The target is a protein from a phage of the Tevenvirinae. The site is mostly loop, with one stretch running along its edge into a short strand, and it offers a mixture of aromatic, aliphatic and charged side chains.

Target sequence: MTDITKQELVWITPIEYADRYIVSAANRYFKADGSELIIPCVRHYSREHHHIIDLLLESGQIQSKMAYDLNQGFIDQYSNYWTRKEALIIATNANQIGRHRPKTWPEDELFSEDLY

The binder is an antibody Fv, starting from: VH: EVQLQESGPSLVKPSQTLSLTCSVTGDSVRSNPWSWIRKFPGNKLEYMGYINSEGDTSYHPSLKSRISITRDTSKNQYYLQLNSVTTEDTATYYCASGDLGVWGAGTTVTVSS VL: DIVLTQSPATLSVTPGDSVSLSCRASQSVYNVLHWYQQKSHESPRLLIKYVNELASGIPSRFSGSGSGTDFTLSINSVETEDFGMYFCQQDRDDPFTFGGGTKLEIK

Binder residues are marked HC (heavy chain) or LC (light chain), and unmarked residues belong to the target. Numbering is sequential along each chain. Every structure and every effect on binding described here is computed, not measured.

The first variant, HC G98A, has higher predicted affinity than the start. This CDR-H3 glycine only grazes Y68, while alanine reaches lightly to M66 as well. The methyl group may fill a little space, though the contacts explain little, since HC N32 loses a hydrogen bond to D69 and HC P33 loses its packing against Y45. This becomes the current lead.

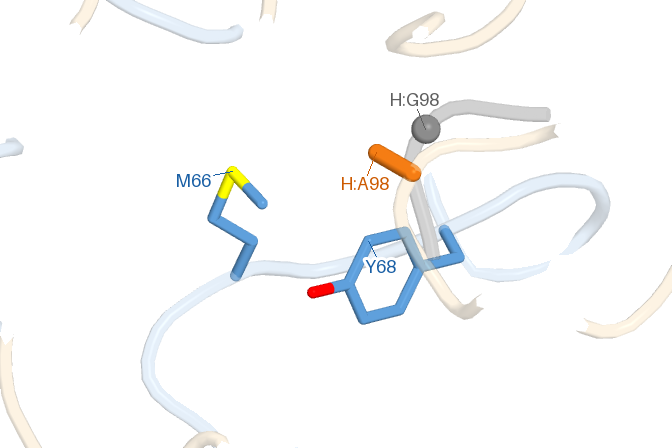
HC G98A beside M66 and Y68, with the old side chain gray, the new one orange and target residues blue. Only one of the repeated predictions is pictured each time, with dashes for its possible hydrogen bonds; a bond that most other predictions lack is treated as absent in the text.

With HC S28N + HC N52S + LC D94N, predicted binding is much weaker, and the complex cannot be modelled reliably. In the current lead, HC S28 rests on P106, HC N52 rests on Y45, and LC D94 forms a salt bridge with K65. Any of the three changes could be responsible, and none is kept.

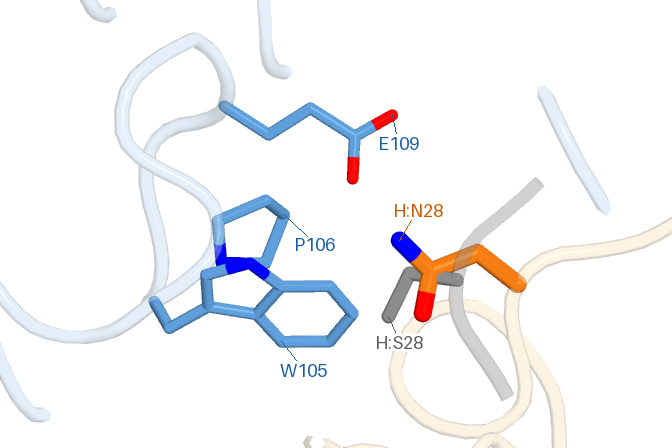
HC S28N with target W105, P106 and E109.

HC S31K + HC Y50S + HC D99G is predicted to be very harmful, again leaving the binding mode uncertain. Beforehand, HC S31 hydrogen-bonds to E109 and Q72, HC Y50 lies against M66, and HC D99 against Y68. Shrinking the last two plausibly removes support from that loop, but the effects cannot be separated. The set is dropped.

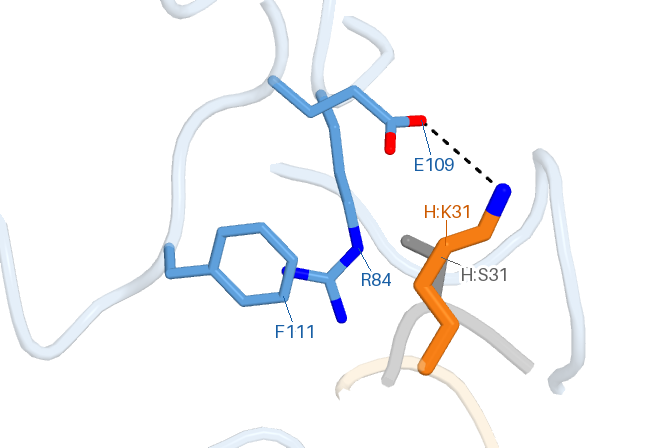
HC S31K with target R84, E109 and F111.

LC D91Y lowers predicted affinity sharply and is discarded. The CDR-L3 aspartate makes only glancing contact with K65 and Y68, and the tyrosine variant has no dependable placement. An aromatic ring may be too bulky here: light contact need not mean spare room.

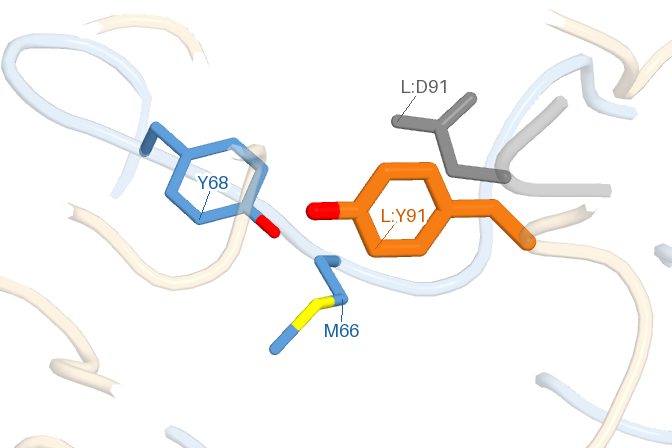
LC D91Y with target M66 and Y68.

Predicted binding is stronger with HC P33F. The CDR-H1 proline packs against M66 and Y68, and phenylalanine keeps both while adding Y45 and Q72. Its broad ring seems well matched to this largely hydrophobic patch. LC D91 also gains a hydrogen bond to Y68, although HC N52 slips from Y45 and HC E54 loses its bond to the H44 backbone. The mutation joins the current lead.

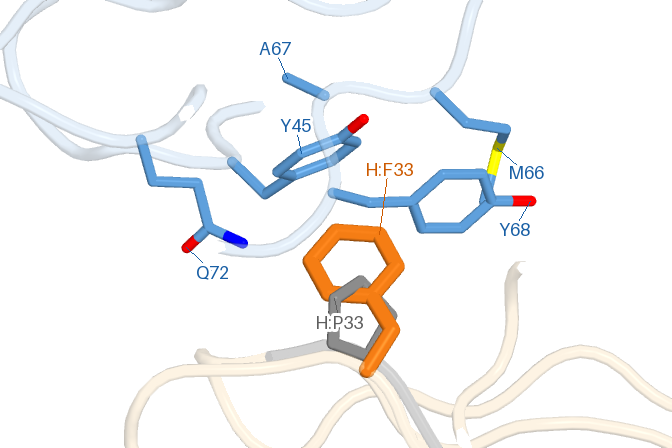
HC P33F among target Y45, M66, A67, Y68 and Q72.

LC F96L gives far lower predicted affinity and is not adopted. The CDR-L3 phenylalanine lies against K65 and M66. Leucine is smaller and may give too little support in these surroundings, but without a trustworthy model of the complex that is conjecture.

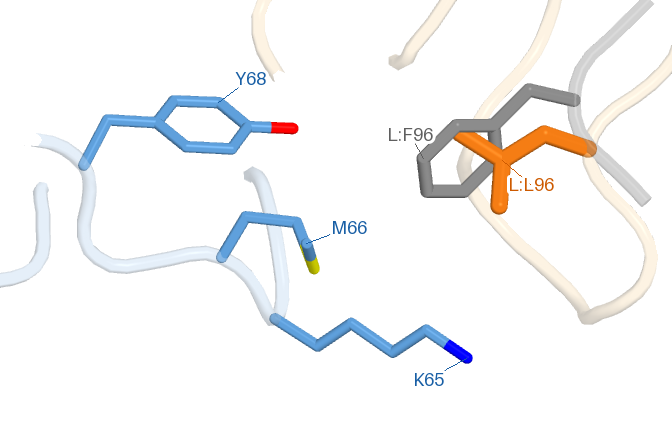
LC F96L with target K65, M66 and Y68.

LC N31K is predicted to be harmless, with no clear benefit. The CDR-L1 asparagine packs against Q63, which lysine merely brushes, suggesting that this contact matters little. Asparagine stays.

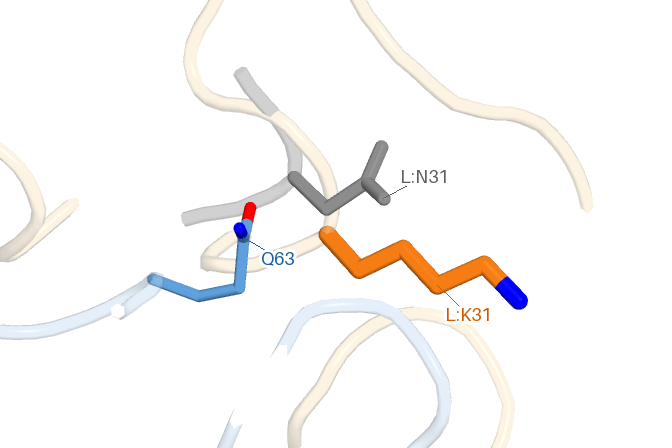
LC N31K beside target Q63.

For LC Y30R, predicted binding is weaker. Tyrosine skims E58 and G60, whereas arginine skims only G60 and forms no salt bridge with the nearby glutamate. HC R30 also loses its packing on W105. A flat ring may suit this surface better than a flexible charged chain, and tyrosine is retained.

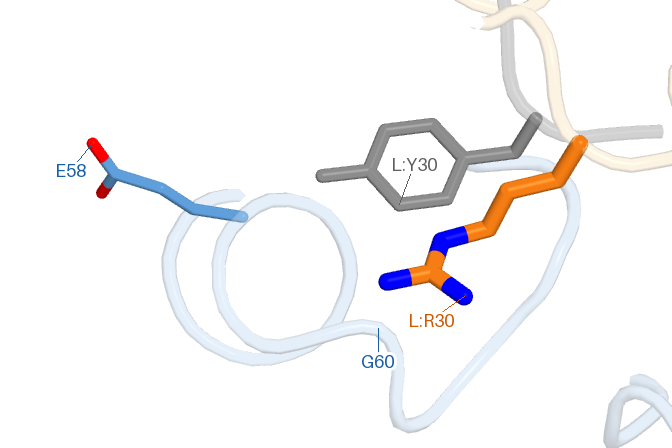
LC Y30R with target E58 and G60.

HC N52Y + LC V32S + LC R92Y raises predicted affinity. In CDR-H2, HC N52 hardly reaches Y45, but tyrosine packs against Y45 and H50 and hydrogen-bonds to the latter. LC S32 trades valine's packing on Q63 for a hydrogen bond to its backbone. LC Y92 keeps arginine's packing and backbone bond at L57, so that contact apparently needs no positive charge. All three enter the current lead, with no way to divide the credit.

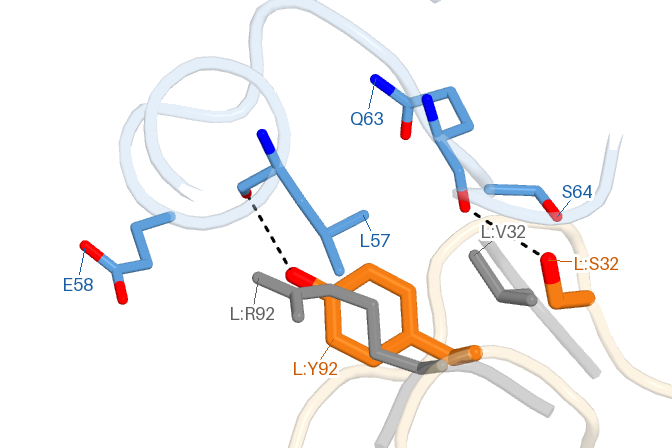
LC R92Y and LC V32S with target L57, E58, Q63 and S64.

HC Y52N + LC S32A + LC Y92R is predicted to be harmful. HC N52 gives up H50 and retains only a faint contact with Y45, LC A32 lacks the hydroxyl that bonded to Q63, and LC R92 packs on L57 without the backbone bond. Undoing much of the previous step probably costs these interactions together, and the current lead stands.

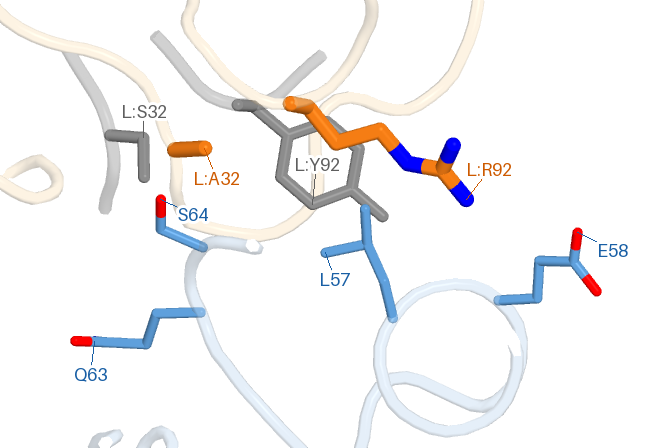
LC Y92R and LC S32A with target L57, E58, Q63 and S64.

Predicted affinity is higher for LC V29I + LC Y92M + LC F96L, which becomes the current lead. Isoleucine just reaches Q63, where valine had no steady contact. Methionine keeps the packing on L57, and a main-chain hydrogen bond with K65 replaces the bond to L57. Leucine holds M66 but lets go of K65, and LC D94 loses its salt bridge. Meanwhile LC Y30 settles onto L57 and bonds to the backbones of L57 and G60. LC F96L was predicted to be very harmful alone, so its effect seems to depend on the surrounding residues.

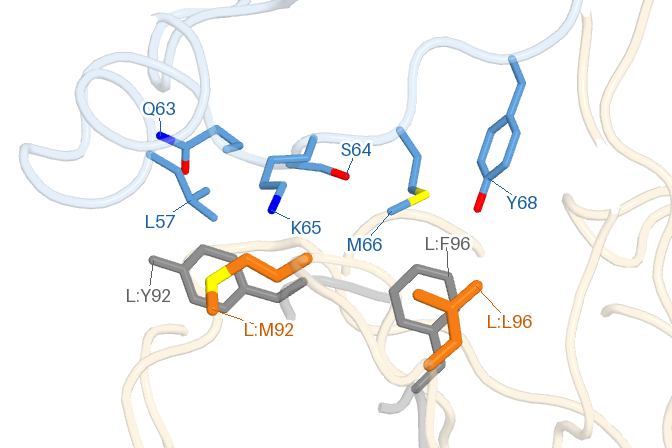
LC Y92M and LC F96L with target L57, Q63, S64, K65, M66 and Y68.

HC S31K + HC S58Y + HC A98G + LC S32A strengthens predicted binding, and all four are carried forward. Where serine only packed on F111, lysine forms salt bridges with D69 and E109 and lies along R84, E109 and F111. Neither residue at HC 58 engages the target steadily, HC G98 loosens the contact with Y68, and LC A32 loses the bond to Q63. The lysine, bridging two acids, is the likeliest contributor. It is never tested alone, however, and it also appeared in an earlier set with much weaker predicted binding.

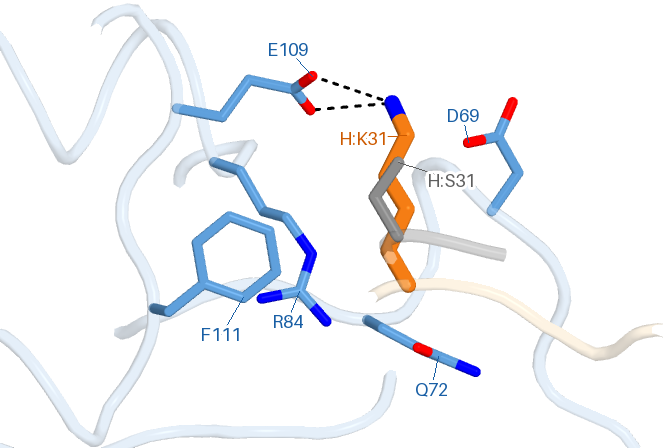
HC S31K among target D69, Q72, R84, E109 and F111.

Predicted affinity falls steeply with HC R30N + LC A32G + LC D91F, and no reliable complex emerges. In the current lead, HC R30 packs on T104 and F111 and bonds to the W105 backbone, LC A32 grazes Q63 and S64, and LC D91 hydrogen-bonds to S64 and Y68. The cause is unresolved, though both rejected changes at LC 91 introduce an aromatic ring. Nothing is kept.

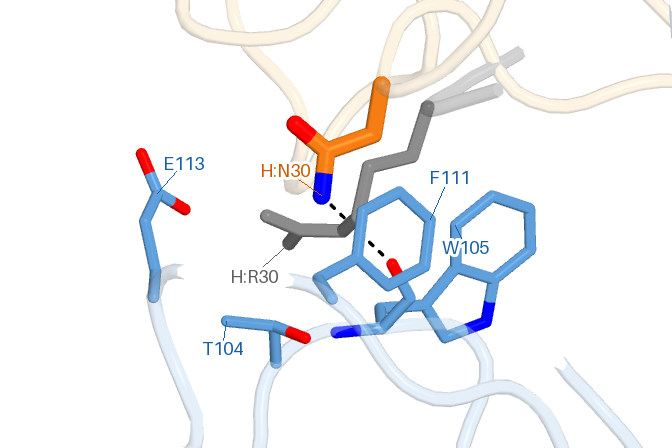
HC R30N with target T104, W105, F111 and E113.

LC Y50R leaves predicted binding about the same. The CDR-L2 tyrosine only brushes Y68, and arginine finds no lasting partner, so the position appears peripheral. The current lead is unchanged.

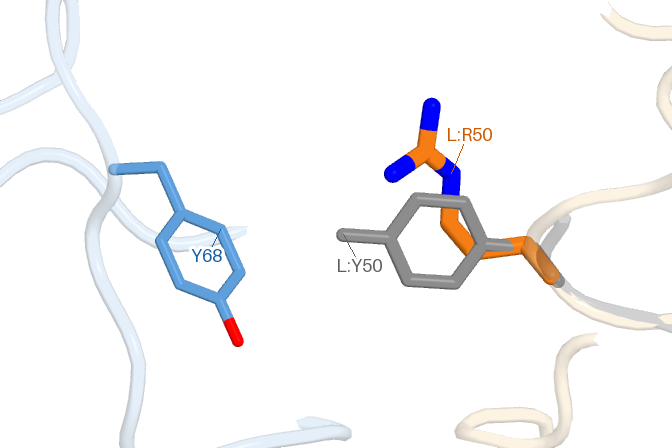
LC Y50R near target Y68.

HC N32Y + HC Y52W + LC Y30F gives lower predicted affinity and is set aside. HC Y32 still packs on D69 but lacks asparagine's hydrogen bonds with D69 and Q72, and neighbouring HC K31 loses its D69 salt bridge. HC W52 keeps Y45 and adds a bond to the H44 backbone. LC F30 holds Q63 but loses G60 and the bond to L57. The lost polar contacts may outweigh the new ones, which include bonds from HC S53 and HC E54.

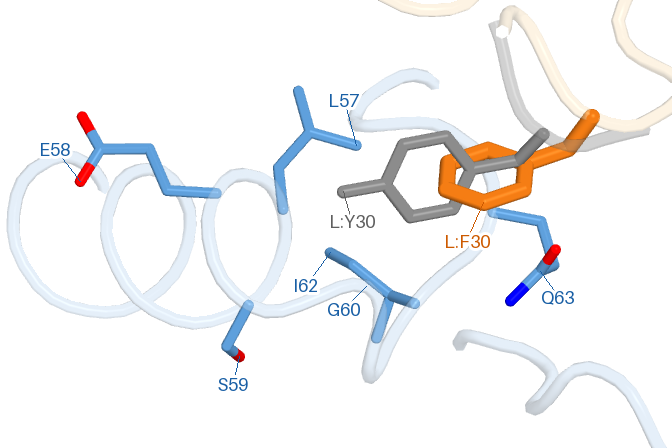
LC Y30F with target L57, E58, S59, G60, I62 and Q63.

The best design overall carries HC S31K + HC P33F + HC N52Y + HC S58Y + LC V29I + LC V32A + LC R92M + LC F96L, with HC 98 back at glycine. Its predicted binding is far stronger than at the start, and its interface is modelled with confidence.

Final sequence: VH: EVQLQESGPSLVKPSQTLSLTCSVTGDSVRKNFWSWIRKFPGNKLEYMGYIYSEGDTYYHPSLKSRISITRDTSKNQYYLQLNSVTTEDTATYYCASGDLGVWGAGTTVTVSS VL: DIVLTQSPATLSVTPGDSVSLSCRASQSIYNALHWYQQKSHESPRLLIKYVNELASGIPSRFSGSGSGTDFTLSINSVETEDFGMYFCQQDMDDPLTFGGGTKLEIK

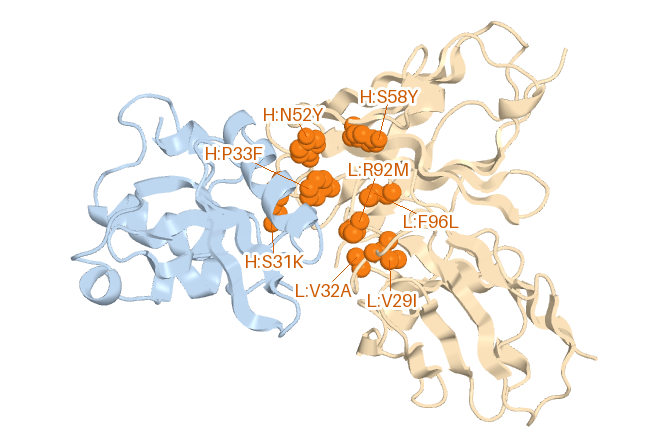
The final complex, with the target pale blue, the binder pale orange and side chains that differ from the start as orange spheres.

The predictions favor aromatic cover for Y45, M66 and Y68, most clearly from phenylalanine at HC 33, supported by tyrosines at HC 50 and HC 52. Judging from combined mutations, they also favor lysine at HC 31 between D69 and E109, a hydrogen-bonding asparagine at HC 32, and arginine at HC 30 along T104, W105 and F111. On the light chain, the preferred arrangement has tyrosine at LC 30 and methionine at LC 92 against L57, with a small polar aspartate at LC 91 near S64 and Y68.

They disfavor aromatic rings at LC 91, arginine at LC 30, and leucine at LC 96 without accompanying changes. Adding positive charge at LC 31 or LC 50, where it finds no acidic partner, brings no predicted gain.